Mutations in a nanobody directed at a YgiT-type zinc finger protein

The starting design is a 125-residue nanobody (VHH), modelled with its CDR3 lying along a strand of a YgiT-type zinc finger protein from Bacillota, or possibly one domain of it. All structures and binding outcomes here come from calculation, not experiment.

Target: MNGFCEKCRDTVDYNVKMIDKKKEIKGKMILYVGKEAYCAECKEEIFVPEVRDYNLRELDTAYRKVEN

Starting design: DVQLVESGGGLVQPGGSLRLSCAASGRSISDLFNGWFRQAPGKEREFVVAILRNGRTYDAVSLEGRFTISRDNAKNTVYLQINSLRPEDTAVYYCASSKVFIVNTAEAVKYMEYWGQGTLVTVSS

Here is the predicted structure of the unmutated complex.
């Protein structure tokens, strides 16, 4: 899987890790399981659209659970 | 689609220790928050302890650190170590998991999605 690494200034392979993300929703502090992508070369976190989209879907799920 | 099975409960003496296991199937425990709850006779189910991916834990302050959660992702299993057992620790112990965890532990039981059937721990005086 490839993405652009700004530090390396190149298209690189990346690794994905599952991480706990935090958000305040309706006065409650919520943890949800998200993802982060890391450059395989320099190990810095990089932006990957598919990872962002995954995290947005999981955040939406957390909102729905708290409202119900 | 997620099944949780607790084991390791039994009869123990005050001051003793016990280790409970929670075998998960259907989904990796690494994708979920994992925790332990308990329900004593005549009482509501209450939060005991939960674990985050970075190894940090949330535990009920009233339990004075006697309860330690751990996990083995390769075995898809969550553990509860109970030390310095007291008669008031007699309860059915449940493991639970969820995609979402509420940091306010008084409300945690309300939002957990998947529950085991429970394992009974009896501490006889």

Numbering is sequential along each chain rather than by an antibody scheme. Target residues are labelled as such, and all others belong to the nanobody.

In CDR3, F101 and V103 pair backbone to backbone with target L31 and M29, while I102 rests on target I30. V100 leans on a target helix at A62 and K65. K99, E107 and E113 form salt bridges with target E58, K28 and K65, respectively. F33 of CDR1 covers target D20, L31, Y32 and V33. In CDR2, L52 meets target L31, and R53 lies across target M18, I19 and V33 while bonding to target D20.

Each mutant is made from, and compared with, the working design, meaning the best one so far.

1. D31I+F33L+R53T+Y111L is predicted to weaken binding. The mutant cannot be placed reliably, so its contacts are unknown. D31 and Y111 only graze the target beforehand, making the loss of the F33 ring or the R53 salt bridge a likelier cause, though neither is isolated.

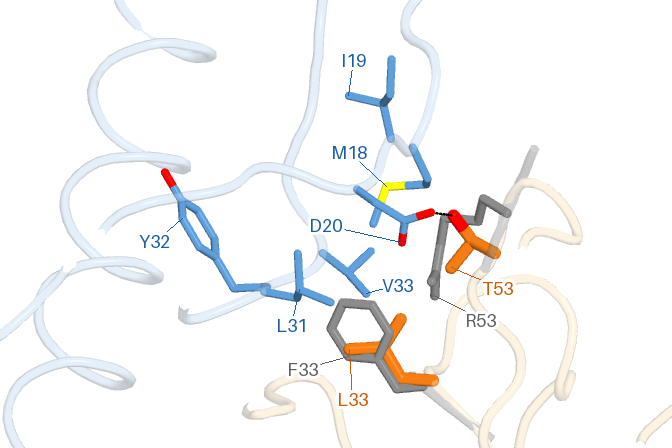
R53T and F33L near target D20, L31 and V33, with old side chains gray, new ones orange and target residues blue. These views use one predicted model apiece and draw its polar contacts as dashes; the text follows the consensus of the predictions, so the two can differ.

2. With I29L+R53V+K99N+E113D, predicted affinity increases, and this becomes the working design. V53 gives up the salt bridge to target D20 but keeps the backbone hydrogen bond and nonpolar contact with target M18 and V33. N99 trades its salt bridge for a hydrogen bond to target E58 and pairs with the backbone of target V33. D113 still bridges to target K65, and L29 has no lasting contact. Nearby, D31 settles against target M18, L52 reaches target D20, and N54 forms a backbone hydrogen bond to it. Shorter side chains may allow a closer fit, but the credit cannot be divided.

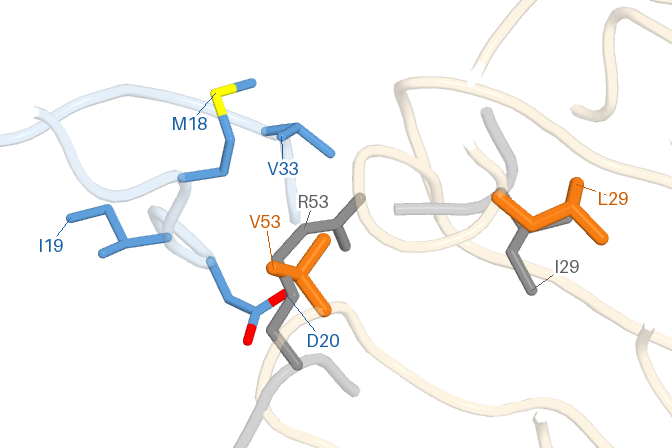
R53V and I29L with target M18, I19, D20 and V33.

3. D31S+F101Y+Y111F is strongly disfavored by the calculation, and no dependable complex emerges. In the working design, D31 touches target M18, F101 lies on target L31, and Y111 meets target K65 and V66. An added hydroxyl at 101 might suit its nonpolar neighbor poorly, but this mutant cannot establish that.

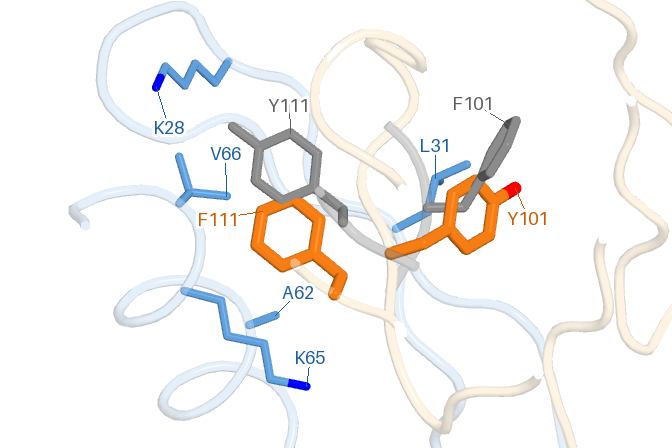
F101Y and Y111F with target K28, L31, K65 and V66.

4. Predicted binding is weaker with F101V. Valine keeps both the backbone pairing and the side-chain contact with target L31. The contacts therefore do not explain the loss, although the smaller side chain presumably buries less surface.

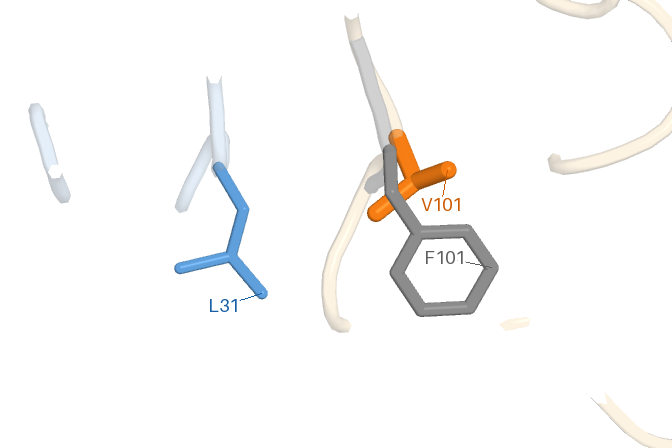
F101V beside target L31.

5. Y111F is predicted to strengthen binding and is carried forward. Phenylalanine retains target K65 and V66, reaches target I30, and adds a backbone hydrogen bond to target K65. Without the hydroxyl, the ring may settle better between helix and strand. The loss in mutant 3 thus probably involves its other mutations.

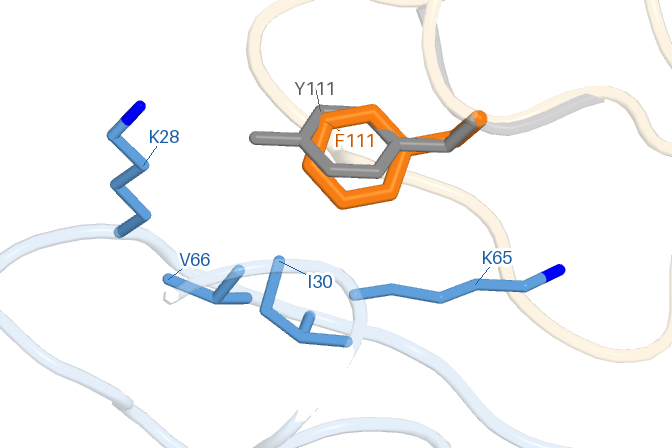
Y111F among target K28, I30, K65 and V66.

6. Predicted affinity decreases sharply with F33H+V53G+N99R, and the binding mode becomes uncertain. The mutations put a polar ring over target L31, Y32 and V33, remove the side chain touching target M18, and enlarge a residue paired with the target strand. Any of them could contribute.

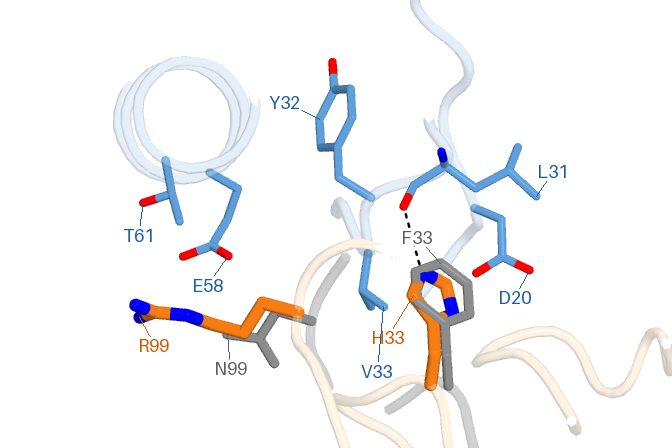
F33H and N99R with target D20, L31, Y32, V33 and E58.

7. V53R+N99K+I102D is predicted to weaken binding greatly. R53 and K99 recover their original salt bridges to target D20 and E58, but the contacts that D31, L52 and N54 gained in mutant 2 disappear. D102 stays against target I30 and loses target K28. The restored ion pairs do not offset the losses, which may include the cost of a charge beside nonpolar target I30.

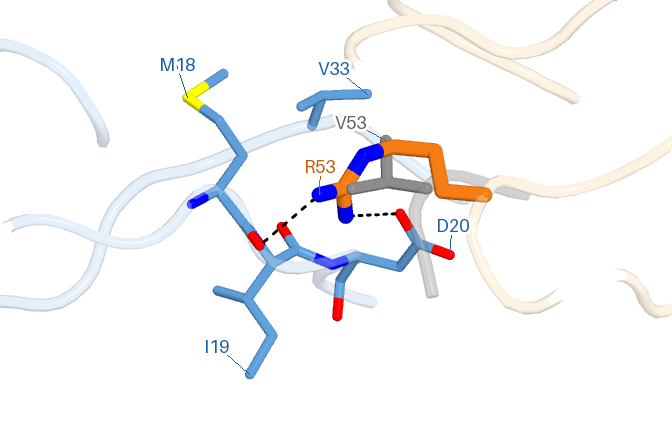
V53R with target M18, I19, D20 and V33.

8. With F33R, predicted binding is much weaker, and the model finds no trustworthy placement. This single mutation isolates position 33. A flexible, charged side chain is probably a poor substitute for the ring covering target L31, Y32 and V33, even with target D20 nearby.

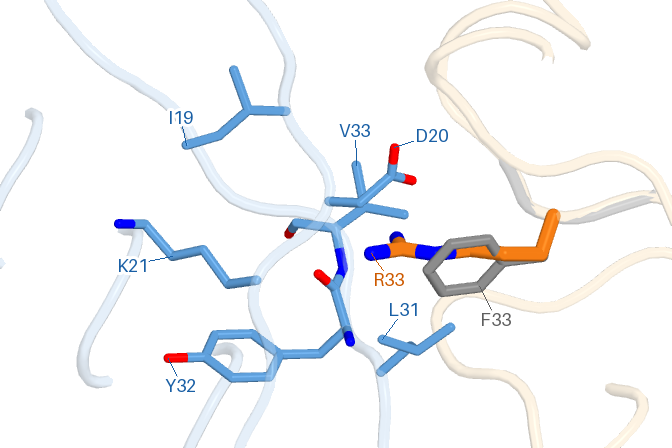
F33R, laid onto the working design's pose, near target D20, L31, Y32 and V33.

9. The calculation heavily disfavors L52F+S98N+N99Y. F52 keeps target L31 but loses target D20, which V53 now touches, and Y99 retains the backbone pairing with target V33. N98 lacks the hydrogen bond that serine makes to target K65, and V100 and F111 also lose interactions with that lysine. The larger side chains may disturb the fit against the helix.

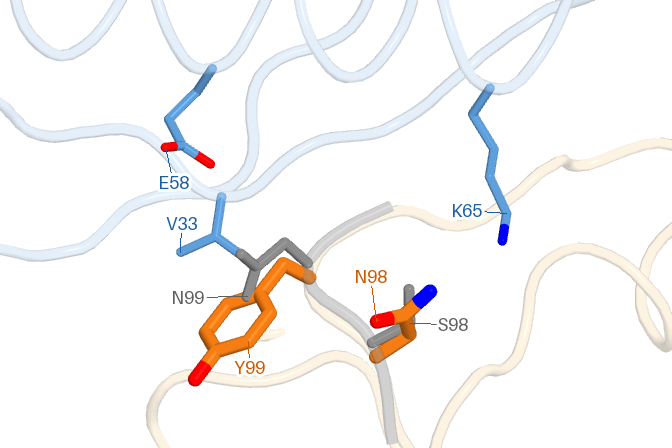
N99Y and S98N with target V33, E58 and K65.

10. I102T leaves predicted affinity essentially unchanged and is not kept. Isoleucine rests against target K28 and I30, whereas threonine only brushes target M29 and I30. That side-chain contact appears to contribute little.

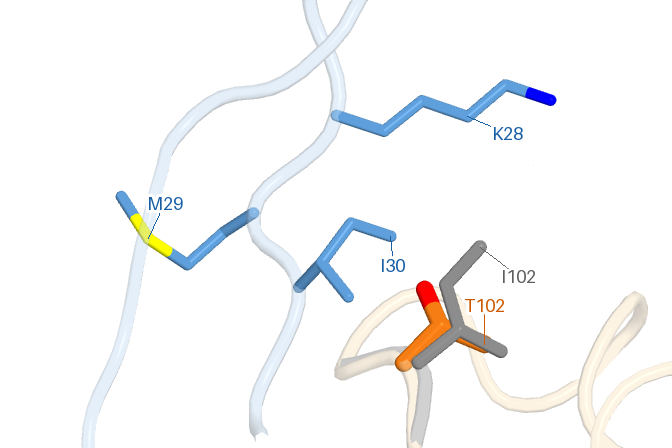
I102T with target K28, M29 and I30.

11. For F33W+S98T+V103A+D113Q, predicted affinity decreases greatly, and the docking is unreliable. The mutant enlarges the ring over target L31, trims the side chain against target M29, and alters both S98 and D113, polar partners of target K65. Their separate effects are unknown.

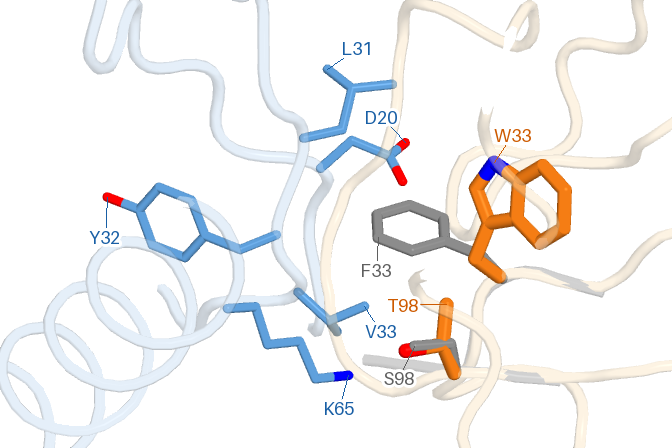
F33W and S98T, laid onto the working design's pose, near target L31, Y32, V33 and K65.

12. N99Q+F101H+E107H+D113N makes predicted binding far weaker, with no credible pose to inspect. It removes the acids that bridge to target K28 and K65 and changes the strand-pairing residues 99 and 101. Lost charge complementarity and a more polar ring by target L31 are both plausible causes.

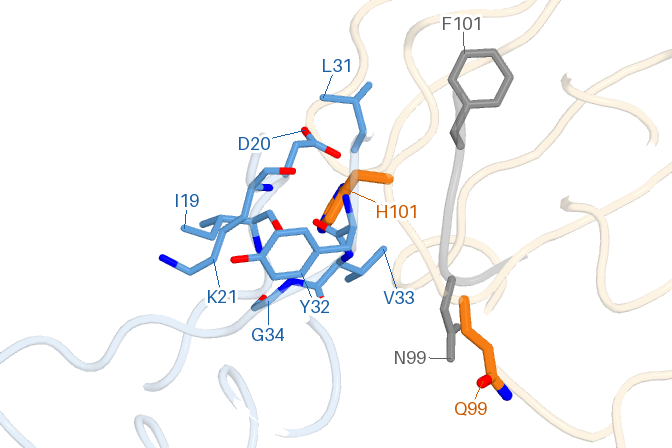
F101H and N99Q, laid onto the working design's pose, near target D20, L31, Y32 and V33.

13. N34T+V103L+N104D is favored by the calculation and becomes the working design. Like valine, L103 pairs with the backbone of target M29 and contacts the side chains of target M29 and L31. Positions 34 and 104 make no persistent contact before or after. Leucine may fill the nonpolar site better, but the contacts show no difference and indirect effects remain possible.

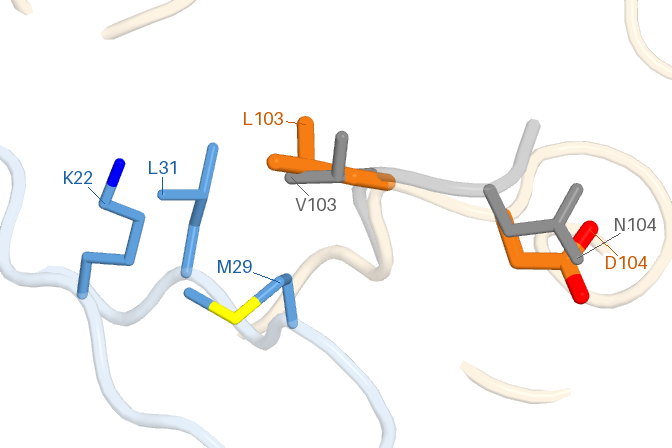
V103L and N104D with target K22, M29 and L31.

14. Predicted binding is about the same with D31G, so D31 stays. Aspartate lies against target M18, while glycine merely skims target M18 and V33. This CDR1 side chain seems dispensable.

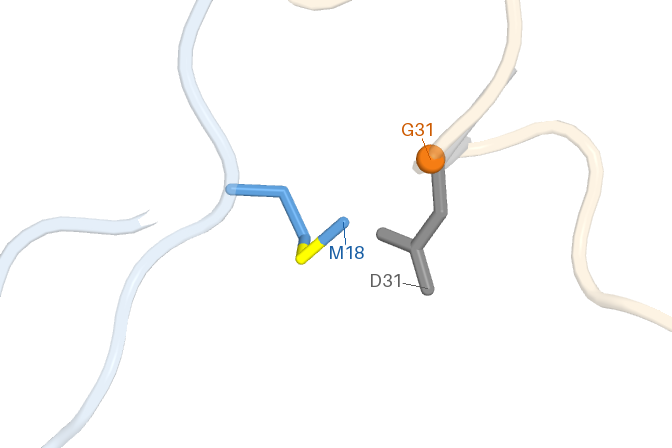
D31G beside target M18.

15. R56K+A106D+K110G has no appreciable effect on predicted affinity and is set aside. Positions 56 and 106 remain clear of sustained target contact. G110 removes a positive charge close to target K28, but any relief of repulsion yields no net benefit here.

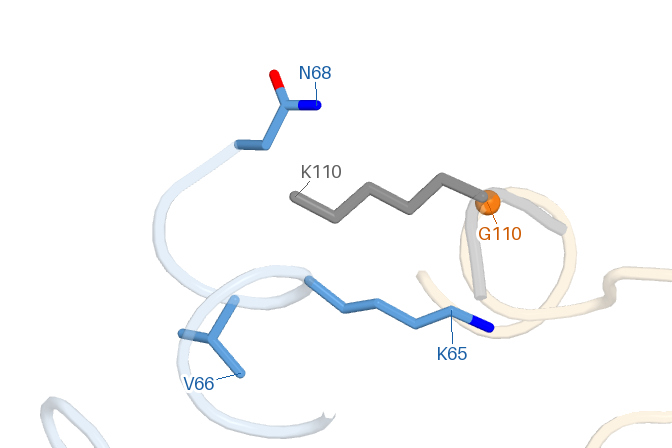
K110G with target K65, V66 and N68.

16. With S28T+L52I+K110G, predicted binding is stronger, and all three mutations are retained. I52 touches target D20 and L31 as leucine does, while its neighbor V53 shifts from target M18 to target D20. Position 28 has no stable contact either way, and G110 again removes the charge near target K28. Since mutant 15 shows no gain with K110G, a subtle CDR2 adjustment is a reasonable but unproven explanation.

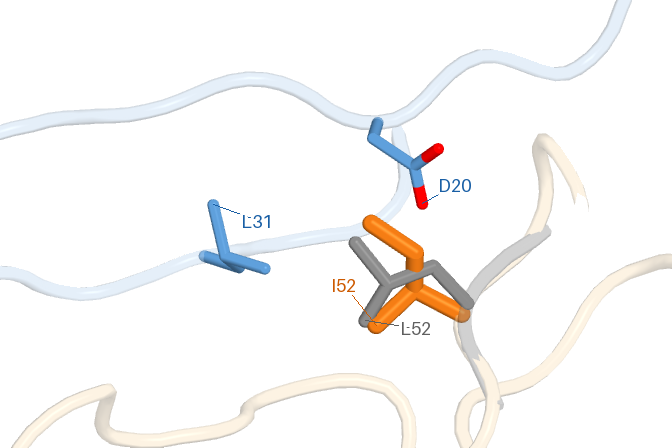
L52I with target D20 and L31.

17. F33N is predicted to weaken binding, and F33 is kept. Asparagine hydrogen-bonds to target D20, and V53 regains target M18, but the ring's contacts with target L31, Y32 and V33 vanish. As with F33R, a polar side chain apparently cannot replace that nonpolar coverage.

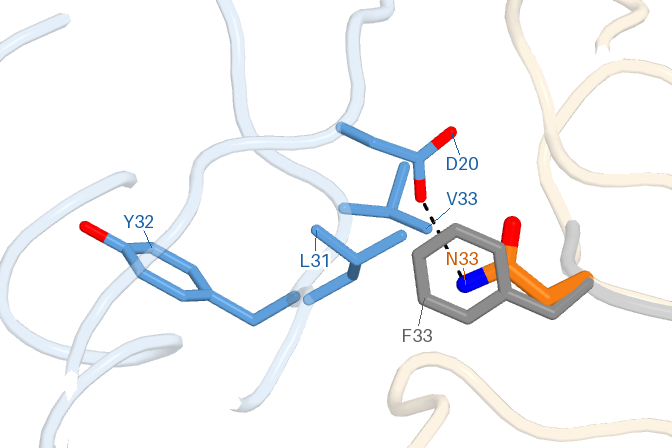
F33N with target D20, L31, Y32 and V33.

The best design overall is mutant 16, which carries S28T+I29L+N34T+L52I+R53V+K99N+V103L+N104D+K110G+Y111F+E113D. Its predicted binding is far stronger than that of the starting design, and its interface is modelled with confidence.

Final design: DVQLVESGGGLVQPGGSLRLSCAASGRTLSDLFTGWFRQAPGKEREFVVAIIVNGRTYDAVSLEGRFTISRDNAKNTVYLQINSLRPEDTAVYYCASSNVFILDTAEAVGFMDYWGQGTLVTVSS

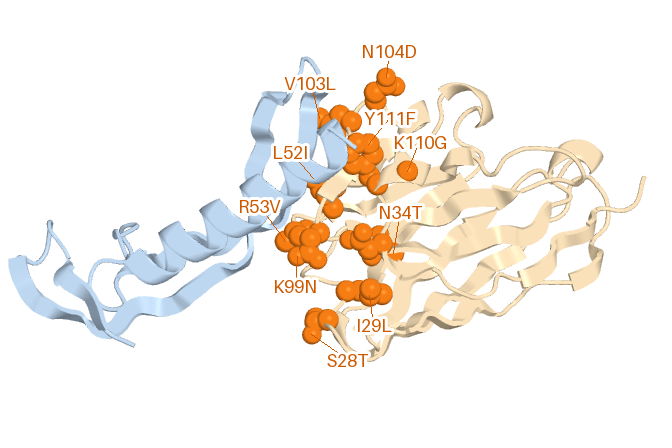
The final complex, with the target pale blue, the nanobody pale orange and side chains that differ from the start as orange spheres.

The predictions favor a binder that pairs with the target strand from M29 to V33, using the backbones of positions 99, 101 and 103, and covers the surrounding nonpolar surface. Around target L31, phenylalanine is preferred at 33 and 101, and every mutant replacing either scores lower. Aliphatic I52 and L103 complete this patch. Phenylalanine is also favored over tyrosine at 111, against target I30, K65 and V66.

At the edges, the favored design uses compact V53 and N99, with backbone hydrogen bonds from 53 and 54 to target D20. It keeps V100 on the target helix, S98 and D113 at target K65, and E107 at target K28, although none of these is tested alone. Position 31 tolerates glycine, and 102 tolerates threonine.

The calculations argue against polar or charged residues at 33 and against shrinking 101 to valine. Less directly, since the evidence comes from combined mutations, they disfavor bulk at 98 and 99, loss of the acids facing the target's lysines, and long basic side chains at 53 and 99, even when these form salt bridges.